Antibody variants against Transmembrane protein 256 homolog

The target is Transmembrane protein 256 homolog: MAAVASVGQSVFYKIAGVSGFFAVIAGAYGSHAPSLNKPEAVKYKEVMQTGNLYHLVHTIVLLAVPFANKPKLVGGIFVTGMTLFSGSCYVVALAQNRKLGRLAPVGGTLLMAGWLAFLL

The starting antibody Fv, numbered sequentially along its heavy (H:) and light (L:) chains, is: VH: EVQLVQSGAEVKKPGASVKVSCKASGYTLTDYDMHWVRQAPGQGLEWIGGIERDNGEIIYRRKFQGRVTMTADTSTSTVYMELSSLRSEDTAVYYCAREKGGGFDYWGQGTLVTVSS VL: DVQVTQSPSSLSASVGDRVTITCRSSQSEILFFTFFFYSWYLHKPGKAPQLLIYENTNRASGVPDRFSGSGSGTDFTLTISSLQPEDFATYYCMQEDPTFPTFGQGTKVEIK

A model of the two together, with the target as the first chain:
């Protein structure tokens, strides 16, 4: 009960709330943006959708981070990984410039490391 | 009209250097990436390196690192590729090519470089 | 190092045939958290290569609609729906990640 009560006070719970809000906005924008619905933008719309999926999934994971043995480490890794991976996806899709995605692999690797950090 | 016009054929001996030029017209050179691609006789296309439009960053294929130098002169709208320490296997047709969003849409006519003793 | 493999290496076909060429990367978008962009080129001896398809599915300007690109994951396909006499050539795919372009080895399309 005490661990459950302290979750609502965690900075990662609040980060998840803000992150989830913007993830929903990004999903709605990506679905309706004229620039992503052109026939020549098919791959970029796929990139937008992938970034949004990972953004939402790992936002939900932040709600579990306060239960980790090392919540600051796990949460820091996930926030950084989400920013780099989903952020890269959004920038690539919205600018329609594949070269802006150079940090996506770093972000994805951090997300993997965040999951493994739960084991610590 | 977009055109990429390359310098003429060259014959070189092993160990020498060659510098191929590519003059761009019909567009602003710094608005597009420029790449160099070669094809040896009986072989496929091979990317050598490129110059990025935004910052002039130059990236070479690892195989050519240390032997190739690419430069651009914006005042003459001309890019150059210099390949040093030539070997017989460097005999090829060398192309410059402009990049538009993930494709090489305009190519030079090609420059034959022959390396023979 | 990325390797890009085309299949088949050569084929013989008649005018009017449907031709399919496949390009496969040694890397996975999922495992490397990246996004591959493919382009296709037609190359005839003595001429510069000609862009056919860019960014996986987009036809370049002036390219007939018999040429189409498709693909998923590590596999990308060029289809010529009805082969014409001017289509006998060598075809190259090129994969771009954010750093390097890599050409496939080529597919020679010959008249049967």
């Amino acid at each position: 009960m005490a661990a459950v009560a302290s979750v609502g006070q965690s900075v990662f719970y609040k980060i998840a709330g803000v992150s989830g809000f913007f993830a929903v906005i990004a999903g709605a924008y990506g679905s309706h943006a004229p620039s992503l619905n052109k026939p020549e933008a098919v791959k970029y719309k796929e990139v937008m959708q992938t970034g949004n999926l990972y953004h939402l999934v790992h936002t939900i994971v932040l709600l579990a981070v306060p239960f980790a043995n090392k919540p600051k480490l796990v949460g820091g890794i996930f926030v950084t990984g989400m920013t780099l991976f989903s952020g890269s996806c959004y920038v690539v899709a919205l600018a329609q410039n594949r070269k802006l995605g150079r940090l996506a692999p770093v972000g994805g690797t951090l997300l993997m490391a965040g999951w493994l950090a739960f084991l610590l | 009209e977009v055109q990429l016009v390359q310098s003429g054929a060259e014959v070189k001996k092993p160990g020498a250097s060659v510098k191929v030029s590519c003059k761009a017209s019909g567009y602003t050179l710094t608005d597009y990436d420029m790449h160099w691609v070669r094809q040896a006789p009986g072989q496929g296309l091979e990317w050598i390196g490129g110059i990025e439009r935004d910052n002039g960053e130059i990236i070479y294929r690892r195989k050519f690192q240390g032997r190739v130098t690419m430069t651009a002169d914006t005042s003459t709208s001309t890019v150059y590729m210099e390949l040093s320490s030539l070997r017989s296997e460097d005999t090829a047709v060398y192309y410059c090519a402009r990049e538009k969003g993930g494709g090489f849409d305009y190519w030079g006519q090609g420059t034959l470089v022959t390396v023979s003793s | 190092d990325v390797q890009v493999t085309q299949s088949p290496s050569s084929l013989s076909a008649s005018v009017g045939d449907r031709v399919t060429i496949t390009c496969r990367s040694s890397q996975s978008e999922i495992l490397f958290f990246t996004f591959f962009f493919y382009s296709w080129y037609l190359h005839k001896p003595g001429k510069a290569p000609q862009l056919l398809i860019y960014e996986n599915t987009n036809r370049a300007s002036g390219v007939p609609d018999r040429f189409s690109g498709s693909g998923s994951g590590t596999d990308f396909t060029l289809t010529i729906s009805s082969l014409q006499p001017e289509d006998f050539a060598t075809y190259y795919c090129m994969q771009e990640d954010p750093t390097f372009p890599t050409f496939g080895q080529g597919t020679k399309v010959e008249i049967k």

All structures and binding outcomes here are computed predictions, and none has been measured.

What happens when L:N58Y and L:P98L are made together?

Prediction: The mutant ranks lower than the start. Originally, L:Asn58 in CDR-L2 rests against target Glu40 and hydrogen-bonds to its backbone, while L:Pro98 in CDR-L3 lies against target Arg102. The mutant cannot be placed reliably on the target, and the effects of the two changes cannot be separated.

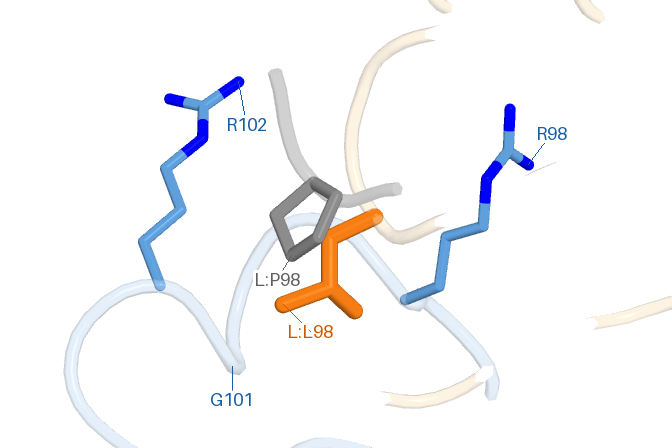
L:P98L is shown near target Arg98, Gly101 and Arg102, with the old side chain gray, the new one orange and target residues blue. These views use one predicted model apiece and draw its polar contacts as dashes; the description keeps to bonds found in a majority of the models.

How does L:F35I in CDR-L1 fare?

Prediction: It ranks about level with the start, which remains the running best. L:Phe35 touches target Val47 and Cys89, and isoleucine keeps both and adds Ala104. L:Phe36 and L:Asn56 also gain contacts with target Lys43. This patch seems to accept either hydrophobic side chain.

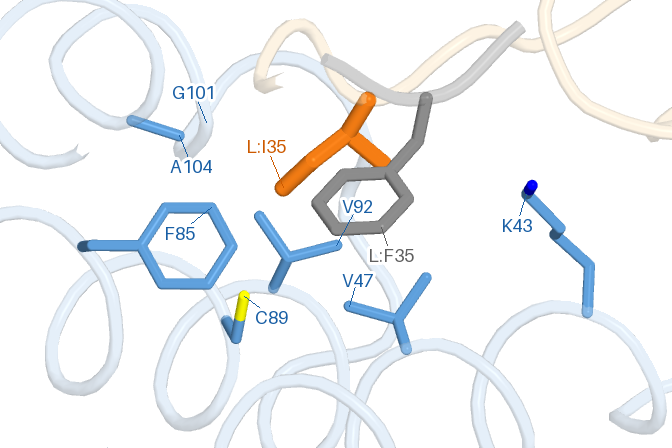
L:F35I is shown among target residues including Val47, Cys89 and Ala104.

What does L:E29T, in the same loop, do?

Prediction: Predicted affinity is lower. L:Glu29 forms a salt bridge with target Lys43, which the short, neutral threonine cannot reproduce. That loss may be responsible, though the mutant has no dependable pose to inspect.

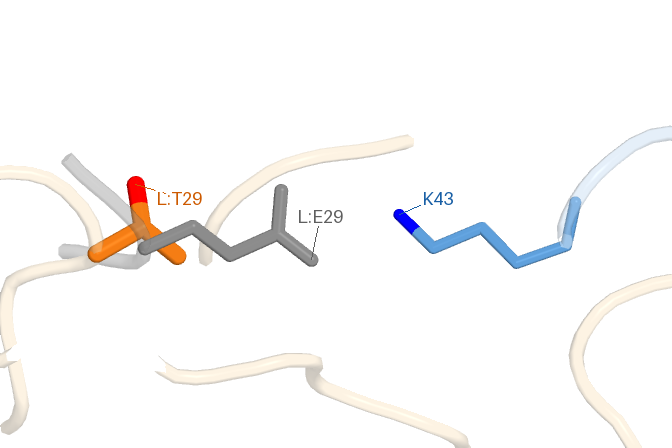
L:E29T is shown beside target Lys43.

Where does the pair H:G102Y and L:P98V rank?

Prediction: It roughly ties with the running best and is not kept. H:Gly102 in CDR-H3 only grazes target Arg98, and tyrosine finds no consistent partner. L:Val98 retains proline's contact with target Arg102 and adds Gly101, while L:Phe36 gains a backbone hydrogen bond to target Lys43. Extra contacts need not raise a design's rank.

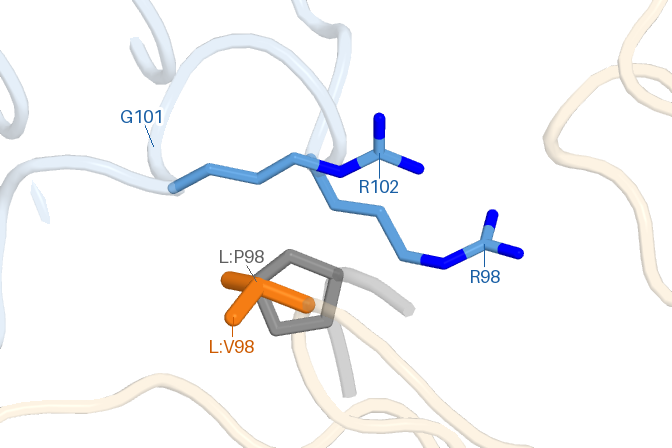
L:P98V is shown with target Arg98, Gly101 and Arg102.

What is the effect of L:F37Y in CDR-L1?

Prediction: This mutant comes out behind. L:Phe37 sits against target Lys43, Tyr44 and Arg98, whereas the tyrosine version has no reliable pose. The site may lack room or a polar partner for the added hydroxyl.

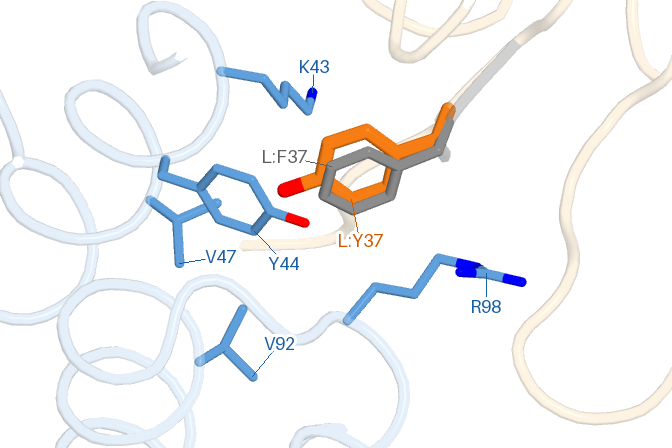
L:F37Y is laid onto the earlier design's pose, near target residues including Lys43, Tyr44 and Arg98.

How does L:D97Y in CDR-L3 compare?

Prediction: It ranks lower. L:Asp97 makes only glancing contact with target Arg98, and the mutant's placement is uncertain, so the contacts do not explain the drop. Removing a negative charge near a basic stretch of the target is one possible cause.

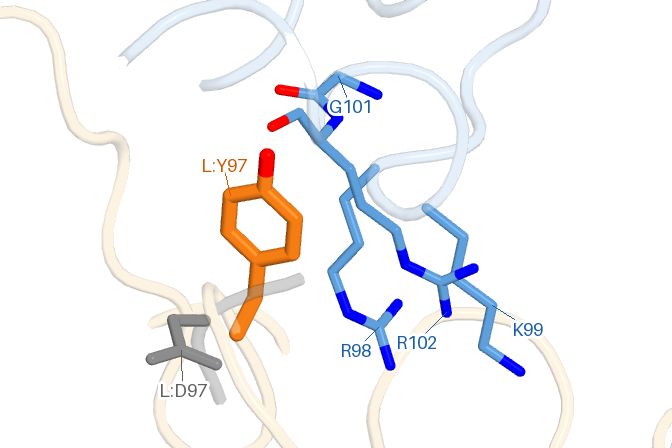
L:D97Y is shown with target Arg98, Lys99, Gly101 and Arg102.

What follows from L:N58K?

Prediction: Predicted affinity is essentially unchanged, and the start stays the running best. Lysine loses asparagine's hydrogen bond to the backbone of target Glu40 but still leans on that residue. A positive charge near the glutamate may compensate.

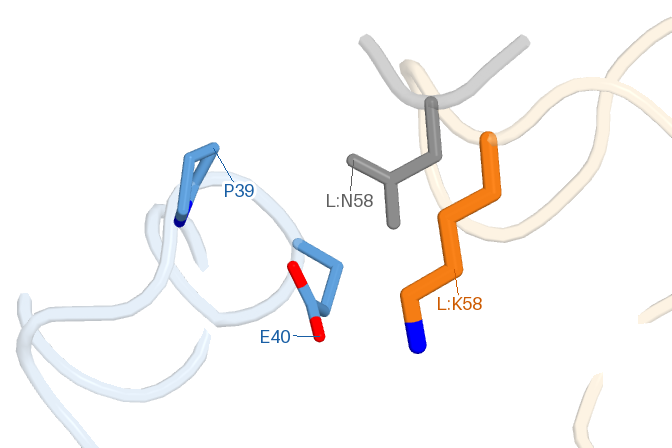
L:N58K is shown beside target Pro39 and Glu40.

And what about L:N58D?

Prediction: The mutant falls far behind, with no trustworthy pose. Aspartate resembles asparagine in shape, but its side chain cannot donate a hydrogen bond, and its negative charge probably repels target Glu40.

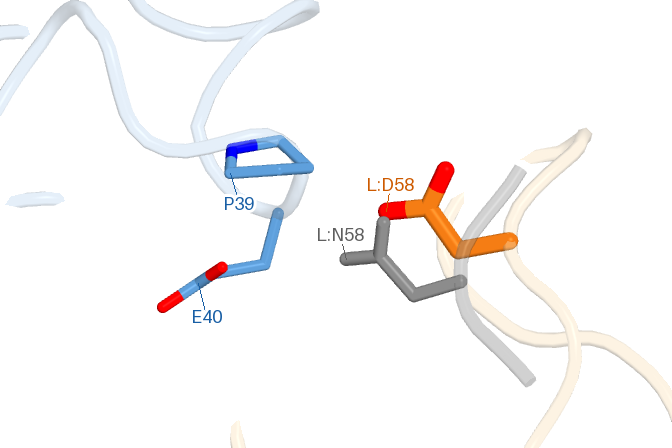
L:N58D is shown beside target Pro39 and Glu40.

How does L:E29Q affect the design?

Prediction: Predicted affinity is much lower, and the binding geometry becomes uncertain. Glutamine keeps glutamate's length but not the charge that pairs with target Lys43. Together with the threonine result, this suggests that the charge matters in the starting design.

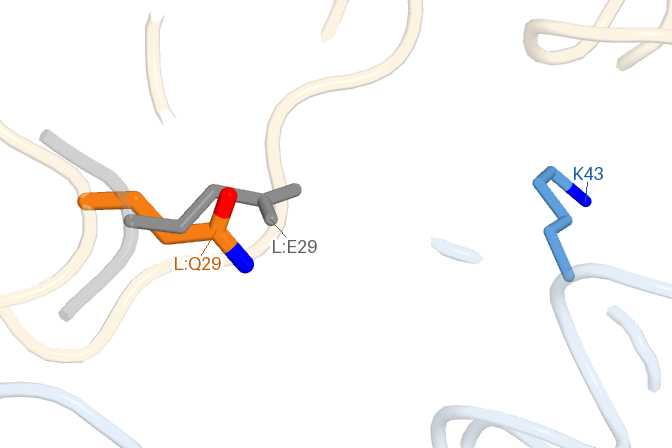
L:E29Q is shown next to target Lys43.

Where does L:N58W land?

Prediction: It ranks far lower. No dependable arrangement replaces asparagine's contacts with target Glu40. Since the long, flexible lysine is tolerated, the trouble may be tryptophan's rigid bulk, with no favorable charge to offset a lost hydrogen bond.

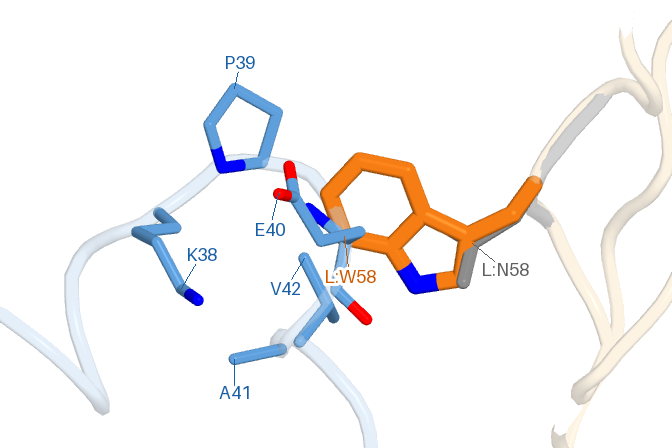
L:N58W is laid onto the earlier design's pose, alongside target Lys38 through Val42.

What does L:F33Y in CDR-L1 do?

Prediction: It comes out ahead and becomes the running best. L:Phe33 lies against target Phe85, Gly108 and Met112, but L:Tyr33 instead makes a backbone hydrogen bond to target Lys43, as does L:Thr34. L:Leu31 now meets target Tyr54, and L:Phe32 meets target Pro105. Meanwhile, L:Glu29 loses its salt bridge and L:Phe35 leaves target Val47. The gain seems to come from the loop settling differently, rather than from a direct bond by the new hydroxyl.

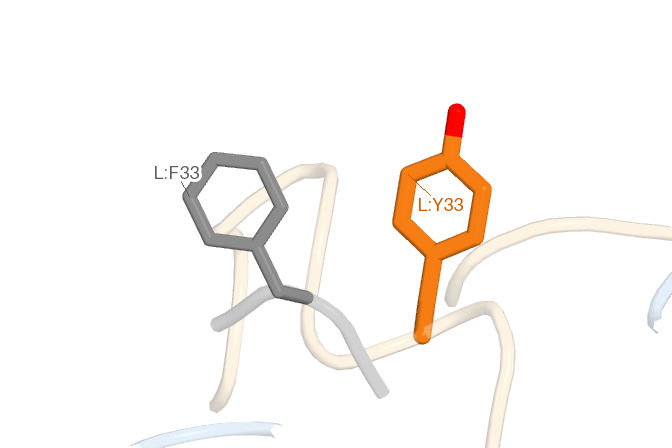
L:F33Y is shown with the earlier binder laid onto the mutant's pose and no target residue close enough to draw.

With L:F33Y in place, how does L:F37L fare?

Prediction: It ranks far below the running best and is dropped. L:Phe37 still contacts target Lys43, Tyr44 and Arg98 before the change, and afterward no pose is reliable. Both leucine and tyrosine fall short here, suggesting a preference for a flat aromatic ring without a polar tip.

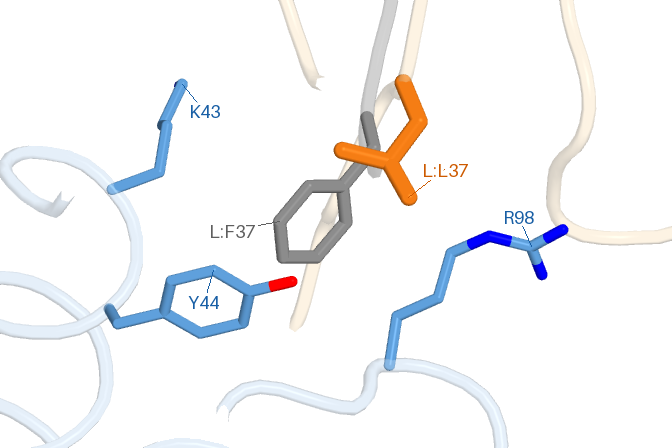
L:F37L is shown with target Lys43, Tyr44 and Arg98.

What happens when H:E57L and H:G102S are combined?

Prediction: Predicted affinity is much higher, and both changes join the running best. In CDR-H2, H:Glu57 has a salt bridge with target Arg102, which leucine merely brushes. H:Ser102, like the glycine before it, hardly reaches target Arg98. Elsewhere, H:Gly101 gains a backbone hydrogen bond to target Arg98 and L:Pro98 meets target Lys99, although H:Arg53 brings a like charge near that lysine. These contacts do not readily explain so large a gain, and neither change can be credited alone.

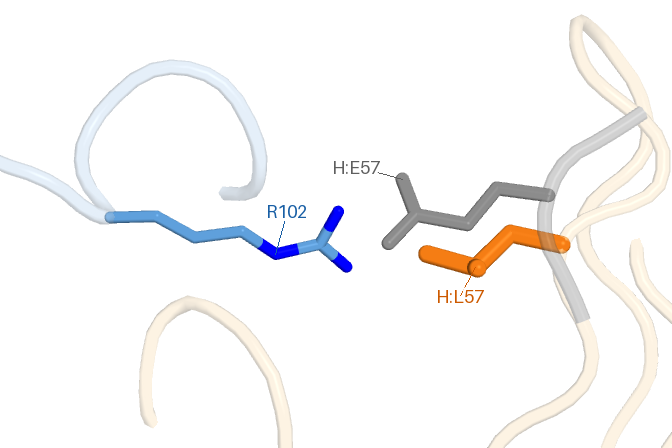
H:E57L is shown beside target Arg102.

How does adding L:E96A in CDR-L3 turn out?

Prediction: The mutant ranks higher and is kept. L:Glu96 both rests against target Arg98 and forms a salt bridge with it, while alanine retains only the packing. H:Ser102 now hydrogen-bonds to that arginine, H:Glu99 gains a salt bridge with target Lys99, and H:Arg53 is no longer close to that lysine. The backbone hydrogen bonds of H:Gly101 and L:Tyr33 disappear. The smaller side chain may let neighboring residues fit the basic patch better.

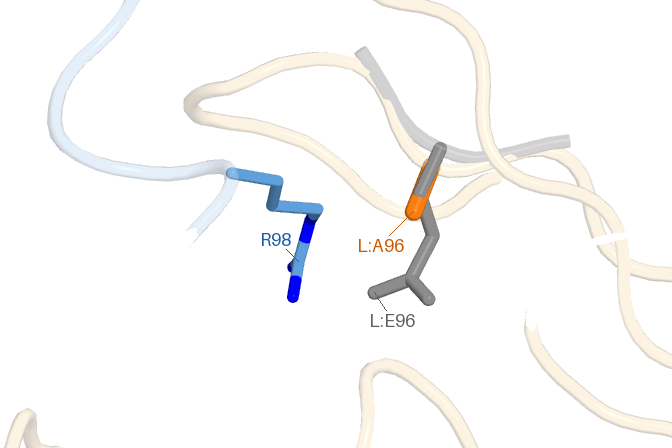
L:E96A is shown beside target Arg98.

The best design overall carries L:F33Y, H:E57L, H:G102S and L:E96A. It has a confidently modelled interface and comes out far ahead of the start in the prediction.

Its sequence is: VH: EVQLVQSGAEVKKPGASVKVSCKASGYTLTDYDMHWVRQAPGQGLEWIGGIERDNGLIIYRRKFQGRVTMTADTSTSTVYMELSSLRSEDTAVYYCAREKGSGFDYWGQGTLVTVSS VL: DVQVTQSPSSLSASVGDRVTITCRSSQSEILFYTFFFYSWYLHKPGKAPQLLIYENTNRASGVPDRFSGSGSGTDFTLTISSLQPEDFATYYCMQADPTFPTFGQGTKVEIK

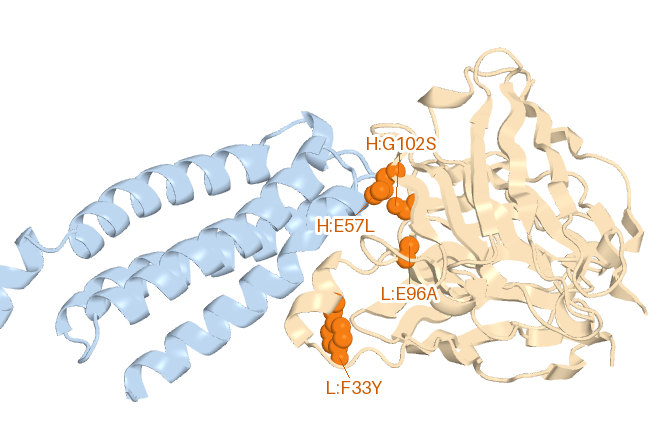
The whole final complex is shown with the target pale blue, the binder pale orange and the side chains that differ from the start as orange spheres.

The predictions favor a binder that meets the target's basic Arg98, Lys99 and Arg102 with well-placed acids at H:Asp33, H:Glu52 and H:Glu99, supported by hydrogen bonds from the small polar H:Ser102 and L:Thr99 and packing from L:Pro98. Not every salt bridge is worth keeping: L:Ala96 outranks glutamate, and so does H:Leu57 when introduced with H:Ser102.

They also favor hydrophobic side chains at L:Leu31, L:Phe32 and L:Phe35 over the target surface around Tyr54, Phe85, Cys89 and Pro105, with L:Tyr33 perhaps helping indirectly through loop shape. L:Phe37 and L:Glu55 engage target Tyr44, and asparagine or lysine suits L:58 beside target Glu40. The changes to avoid are aspartate or tryptophan at L:58, tyrosine or leucine at L:37, tyrosine at L:97 and, at least in the starting loop arrangement, removal of the charge at L:29.